Reading an antibody interface with a UPF0125 protein, swap by swap

The target is the UPF0125 protein F4219_06165 from a Gammaproteobacteria bacterium, or possibly one domain of it. The site is a glutamate-rich helical patch with exposed hydrophobic side chains, bordered by loops.

Target sequence: MRVNVVYAVVGQAWEVDLECPTGTRVIEAVELALEENEFKEVELKGEETFAVWNEVVRRSHVLQDGDRLEILRDLVVSPMERRRMYAKLNKPDPD

Starting antibody Fv: VH: QVQLVETGGGLVQPGGSLRLSCEASEITLSKFNMTWVRQAPGKGLEWVSLITTDGDTYLSDSLKGRFTVSRDNSKNTMNLEMNSLRAGDTAVYYCARQLNLENMPLTVWGQGTTVTVSS VL: AIQLTQSPSSLSASVGDRVTITCQATHDIEDNLNWYQQKPGKAPKLLIYDANNLYTGVPSRFSGSGFGTTFTFTISSLQPEDIATYFCHQNYKLPGIFGPGTKVEIK

Numbering runs sequentially along each chain. H: marks the antibody's heavy chain and L: its light chain, while unprefixed residues belong to the target. All structures and outcomes here are computed, so real binding may differ. Each mutant is made from the baseline, the best design so far, and compared with it.

What does H:T28K do in CDR-H1? Computed binding goes up. The threonine has no stable contact with the target, whereas the lysine forms a salt bridge with Glu41. A long, positive side chain probably helps by reaching an acid that the short one cannot. This mutant becomes the baseline.

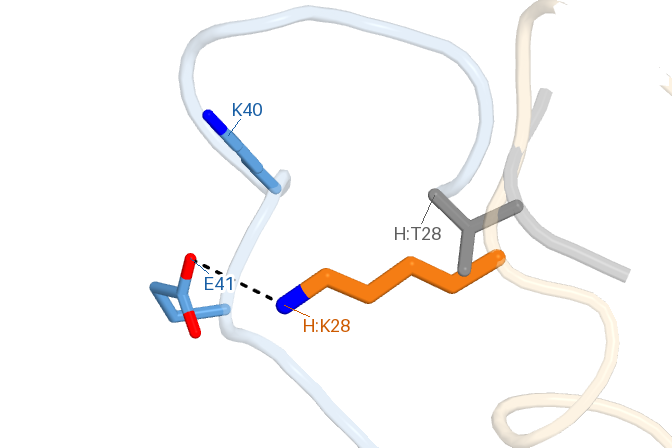
H:T28K near Lys40 and Glu41, with the old side chain gray, the new one orange and target residues blue. In every panel, a dashed line is a polar contact in that particular model; the text counts only contacts that most of the models share.

How does L:N53G fare in CDR-L2? It is inferior by the score. The asparagine rests against Arg25, which glycine hardly reaches. New contacts elsewhere, including a salt bridge from L:Asp31 to Arg58, apparently cannot make up for removing the side chain.

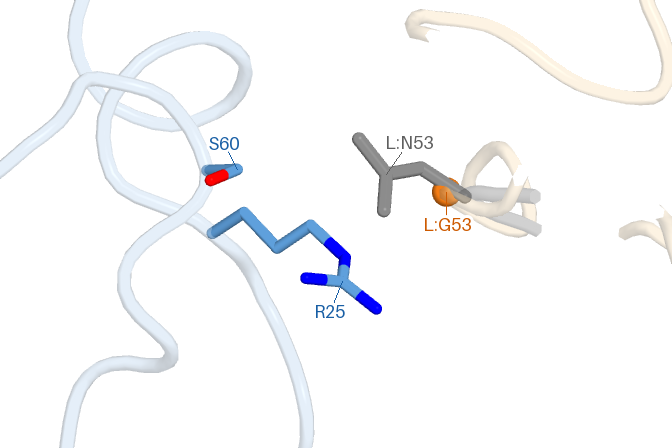
L:N53G with Arg25 and Ser60.

What happens when CDR-H3 takes H:L99N+H:L101M+H:M104W? Computed binding goes down sharply. H:Asn99 hydrogen-bonds to Glu31 but gives up the leucine's packing on Ile27, Glu31 and Leu44. H:Met101 leaves Ile27 and reaches Glu48 and Phe50, while H:Trp104 extends beyond Ile27 to Val30, Phe50 and Arg59 and bonds to Glu31. Broader contact is evidently no guarantee of improvement, though this mutant cannot separate the swaps.

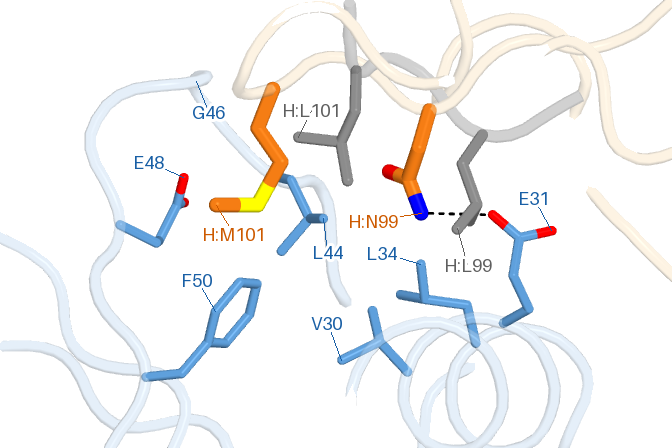
H:L101M and H:L99N among Val30, Glu31, Leu34, Leu44 and Phe50.

And H:M104A on its own? It is predicted to be tolerated, with no real gain, so the baseline stays. The methionine lies against Ile27, while alanine only grazes Arg59. That packing seems dispensable, perhaps because H:Leu99 and H:Leu101 also cover Ile27.

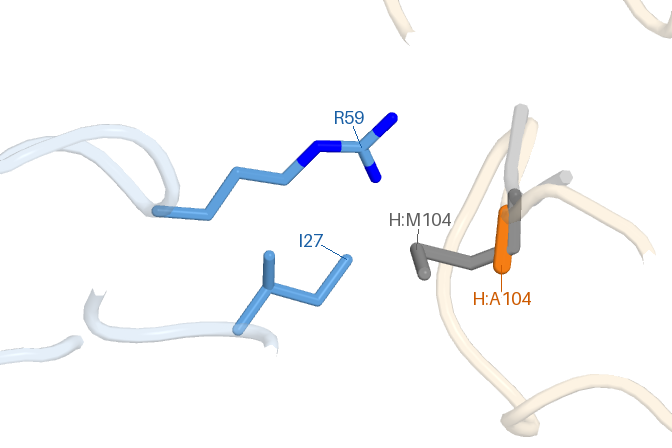
H:M104A with Ile27 and Arg59.

What follows from H:T107P, further along CDR-H3? The swap is predicted to be damaging. Threonine both touches Glu31 and hydrogen-bonds to it. Proline keeps the touch but has no donor to offer, and H:Arg97 also stops packing on Glu31. The missing bond is a likely cause, although proline may also constrain the loop.

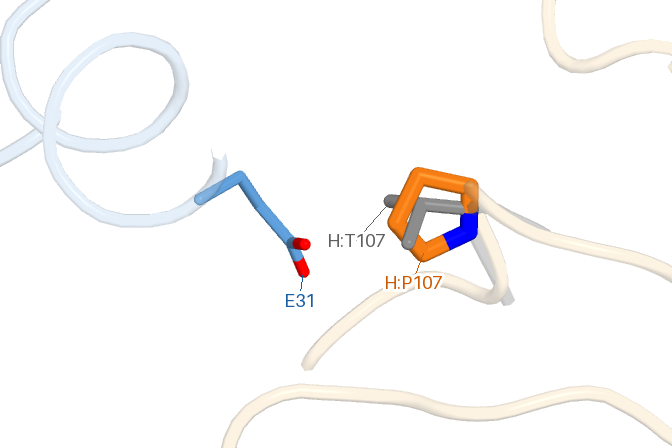
H:T107P beside Glu31.

Does L:L54K change anything in CDR-L2? Computed binding stays about level, and the baseline keeps its leucine. Both residues make only glancing contact with Arg25 and Glu28. A positive charge seems to add little unless it is placed to meet an acid.

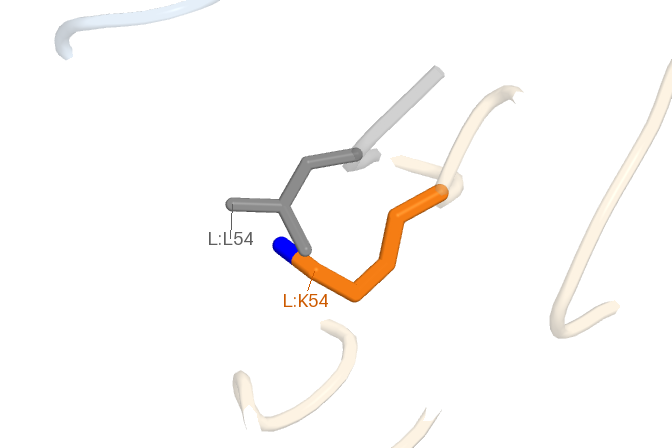
L:L54K, with no target residue close enough to be drawn.

What about H:K31Y+H:T107N+L:Y49F? The mutant is far inferior by the score. H:Tyr31, like the lysine, touches Leu34 and bonds to the backbone of Phe39, but its other backbone partner shifts from Leu34 to Val42. H:Asn107 keeps the bond to Glu31 without the packing. L:Phe49 lacks the hydroxyl that bonds to Glu28, and H:Arg97 loses its salt bridge with Glu35. A looser hold on the helix's acids may explain the drop, but no single swap can be blamed.

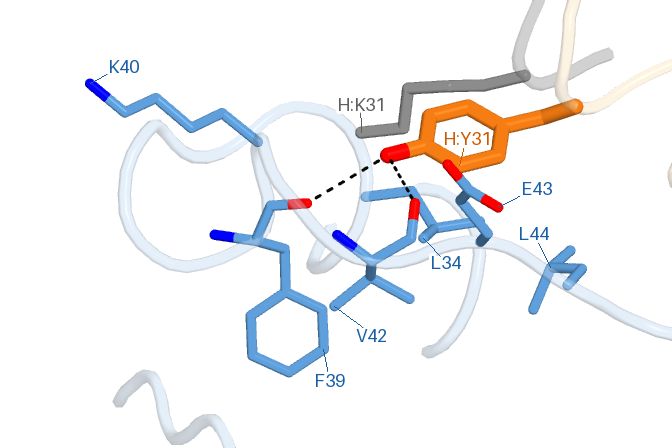
H:K31Y with Leu34, Phe39, Val42 and Leu44.

What does H:L99N do alone? Computed binding goes down steeply, and the complex can no longer be modelled with confidence. The leucine nestles against Ile27, Leu44 and Glu31, and a polar amide is presumably a poor fit for this largely greasy spot. This swap could by itself account for the decline of the earlier mutant that carried it.

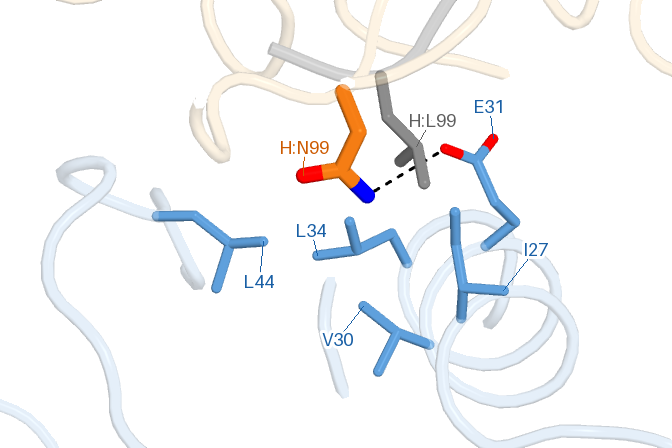
H:L99N among Ile27, Val30, Glu31, Leu34 and Leu44.

How does the light chain respond to L:Y49F+L:N53R+L:T56R? The combination is predicted to be severely damaging. L:Arg56 engages Glu28 and Leu32, where the threonine made only faint contact. However, L:Phe49 again loses the hydrogen bond to Glu28, and L:Arg53, though still packed on Arg25, brings a like charge close to it. Either the repulsion or the lost bond could contribute.

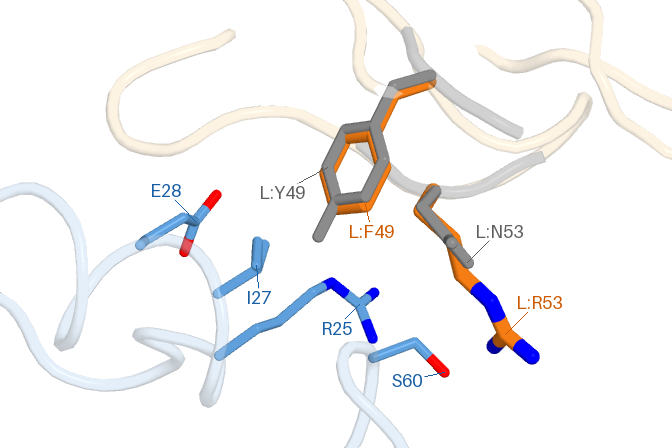
L:Y49F and L:N53R with Arg25, Ile27, Glu28 and Ser60, the old binder laid onto the new pose.

What is the effect of H:N100E in CDR-H3? Computed binding goes down a long way. Asparagine hydrogen-bonds to the backbone of Leu44. Glutamate instead lies against Leu44 and Lys45, and its main chain bonds to Gly46. Its carboxylate cannot donate a hydrogen bond as the amide can, which probably matters more than these new contacts.

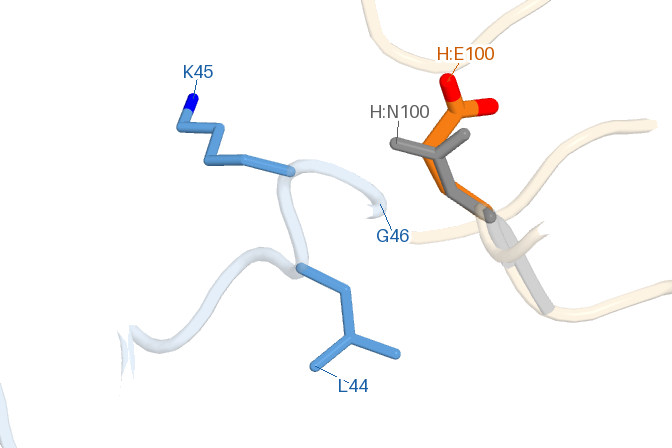
H:N100E with Leu44, Lys45 and Gly46.

Where does H:K28Y+H:N103L+L:Y49T lead? It is much inferior by the score, with no reliable placement on the target. The original residues supply the salt bridge to Glu41, a backbone hydrogen bond with Arg59, and a ring that covers Ile27 and bonds to Glu28. The swaps disturb separate parts of the interface at once, so their shares are unknown.

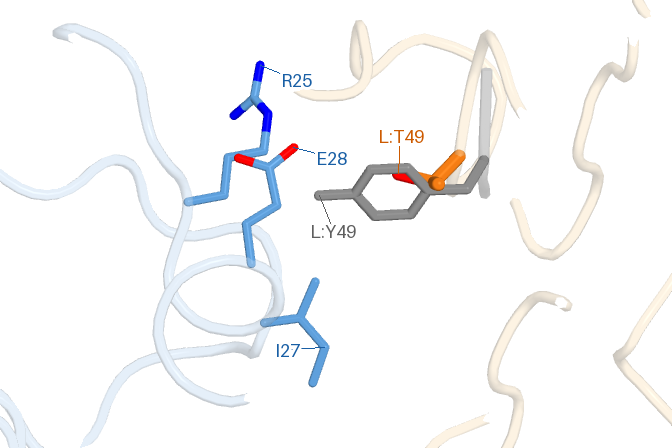
L:Y49T with Arg25, Ile27 and Glu28.

What comes of H:E102P+H:M104V+L:D31N? The set is predicted to be advantageous and becomes the baseline. H:Pro102 keeps the glutamate's backbone bond to Arg59, H:Val104 sheds most of the methionine's contact with Ile27, and position L:31 has no lasting contact before or after. Nearby, H:Leu99 gains Val30 and the backbone of H:Asn100 bonds to Gly46. Proline may steady the loop, and removing negative charges may suit an acidic target, but neither idea is tested alone.

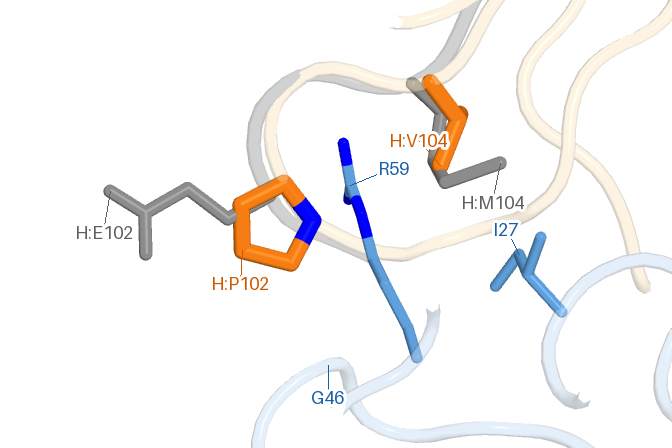
H:E102P and H:M104V with Ile27, Gly46 and Arg59.

How does L:Y55W compare, in CDR-L2? It is roughly equal by the score and is not carried forward. Tyrosine leans on Glu28, and tryptophan on both Glu28 and Glu31, while H:Arg97 loses its packing on Glu31. Extra aromatic surface appears to bring no net benefit against these charged side chains.

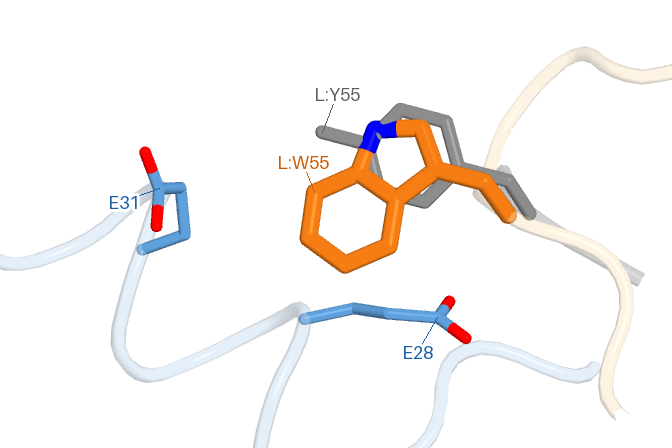
L:Y55W with Glu28 and Glu31.

What does H:F32G mean for CDR-H1? Computed binding goes down. The phenyl ring covers Leu34, while glycine makes no stable contact. H:Lys31 picks up packing on Leu34 but loses its bond to that residue's backbone. The exposed leucine seems to prefer a hydrophobic partner here.

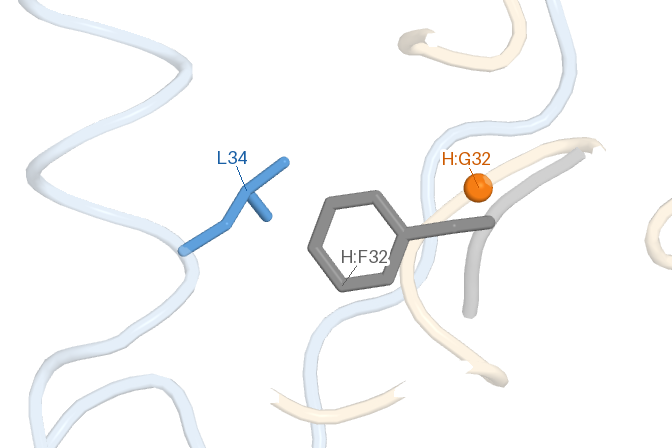
H:F32G beside Leu34.

What happens with L:Y55K? This mutant is superior by the score and takes over as the baseline. Lysine replaces the ring's packing on Glu28 with a salt bridge, while L:Tyr49 gains contact with Arg25 and L:Thr56 with Pro21 and Thr24. Set beside the tryptophan result, this suggests that complementary charge matters more here than size.

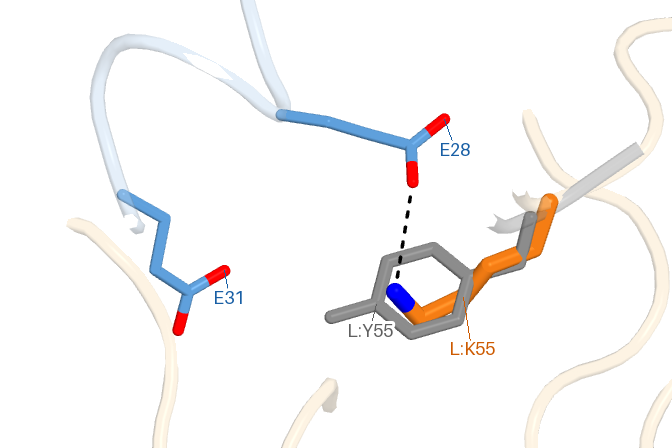
L:Y55K with Glu28 and Glu31.

How about H:L99K+H:P102K+L:Y49F? Computed binding goes down heavily, and the model finds no dependable arrangement. The swaps put a charge where leucine meets Ile27, Val30 and Leu44, replace the proline whose backbone bonds to Arg59, and remove the hydroxyl that holds Glu28. Losing the leucine is a plausible cause, given the asparagine result, but the other swaps may add to it.

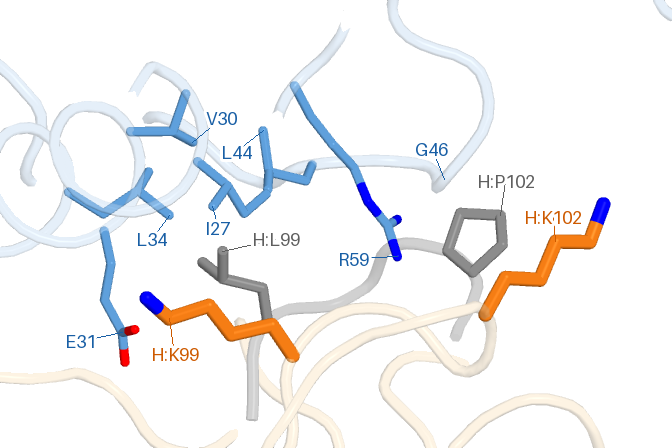
H:L99K and H:P102K with Ile27, Val30, Leu44 and Arg59, the mutant laid onto the earlier design's pose.

And what of H:N100I? It is predicted to be highly damaging. Isoleucine packs on Leu44 and Lys45, but the asparagine's hydrogen bonds to the backbones of Leu44 and Gly46 vanish, and H:Leu99 loses Val30 and Leu44. Both glutamate and isoleucine trade the Leu44 bond for packing, which points to that bond as an anchor for the loop.

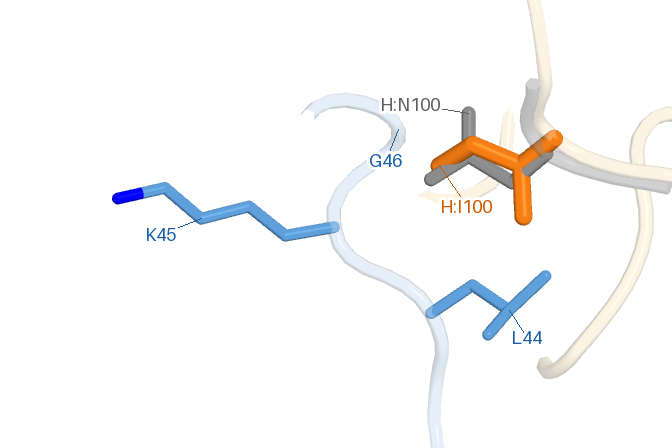
H:N100I with Leu44, Lys45 and Gly46.

The best design overall is therefore H:T28K+H:E102P+H:M104V+L:D31N+L:Y55K. It is far superior to the start by the score, and its interface is predicted with confidence.

Final sequence: VH: QVQLVETGGGLVQPGGSLRLSCEASEIKLSKFNMTWVRQAPGKGLEWVSLITTDGDTYLSDSLKGRFTVSRDNSKNTMNLEMNSLRAGDTAVYYCARQLNLPNVPLTVWGQGTTVTVSS VL: AIQLTQSPSSLSASVGDRVTITCQATHDIENNLNWYQQKPGKAPKLLIYDANNLKTGVPSRFSGSGFGTTFTFTISSLQPEDIATYFCHQNYKLPGIFGPGTKVEIK

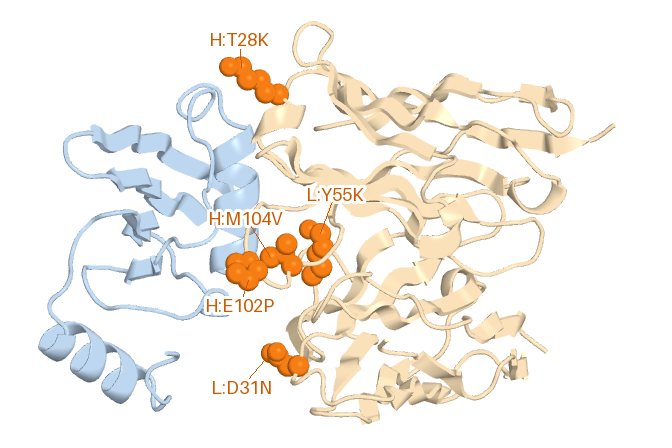
The final complex, target pale blue and binder pale orange, with side chains that differ from the start as orange spheres.

The predictions favor a hydrophobic center surrounded by well-aimed polar groups. The center wants nonpolar side chains: H:Leu99 against Ile27, Val30 and Leu44, and H:Phe32 over Leu34. Beside it, H:Asn100 offers a small amide to the backbone of Leu44. The target's acids are best met by positive charges and hydrogen-bond donors, with H:Lys28 at Glu41, L:Lys55 at Glu28 and H:Thr107 at Glu31. H:Arg97, never swapped, pairs with Glu31 and Glu35. L:Tyr49 looks worth keeping, though it is only ever replaced alongside other residues. Position H:104 can be small, and extra charge at L:54 or bulk at L:55 brings no computed gain.

The predictions argue against polar or charged residues at H:99, glutamate or isoleucine at H:100, proline at H:107, and glycine at H:32 or L:53. Positive charge seems useful where it reaches a glutamate, and is probably best kept away from Arg25.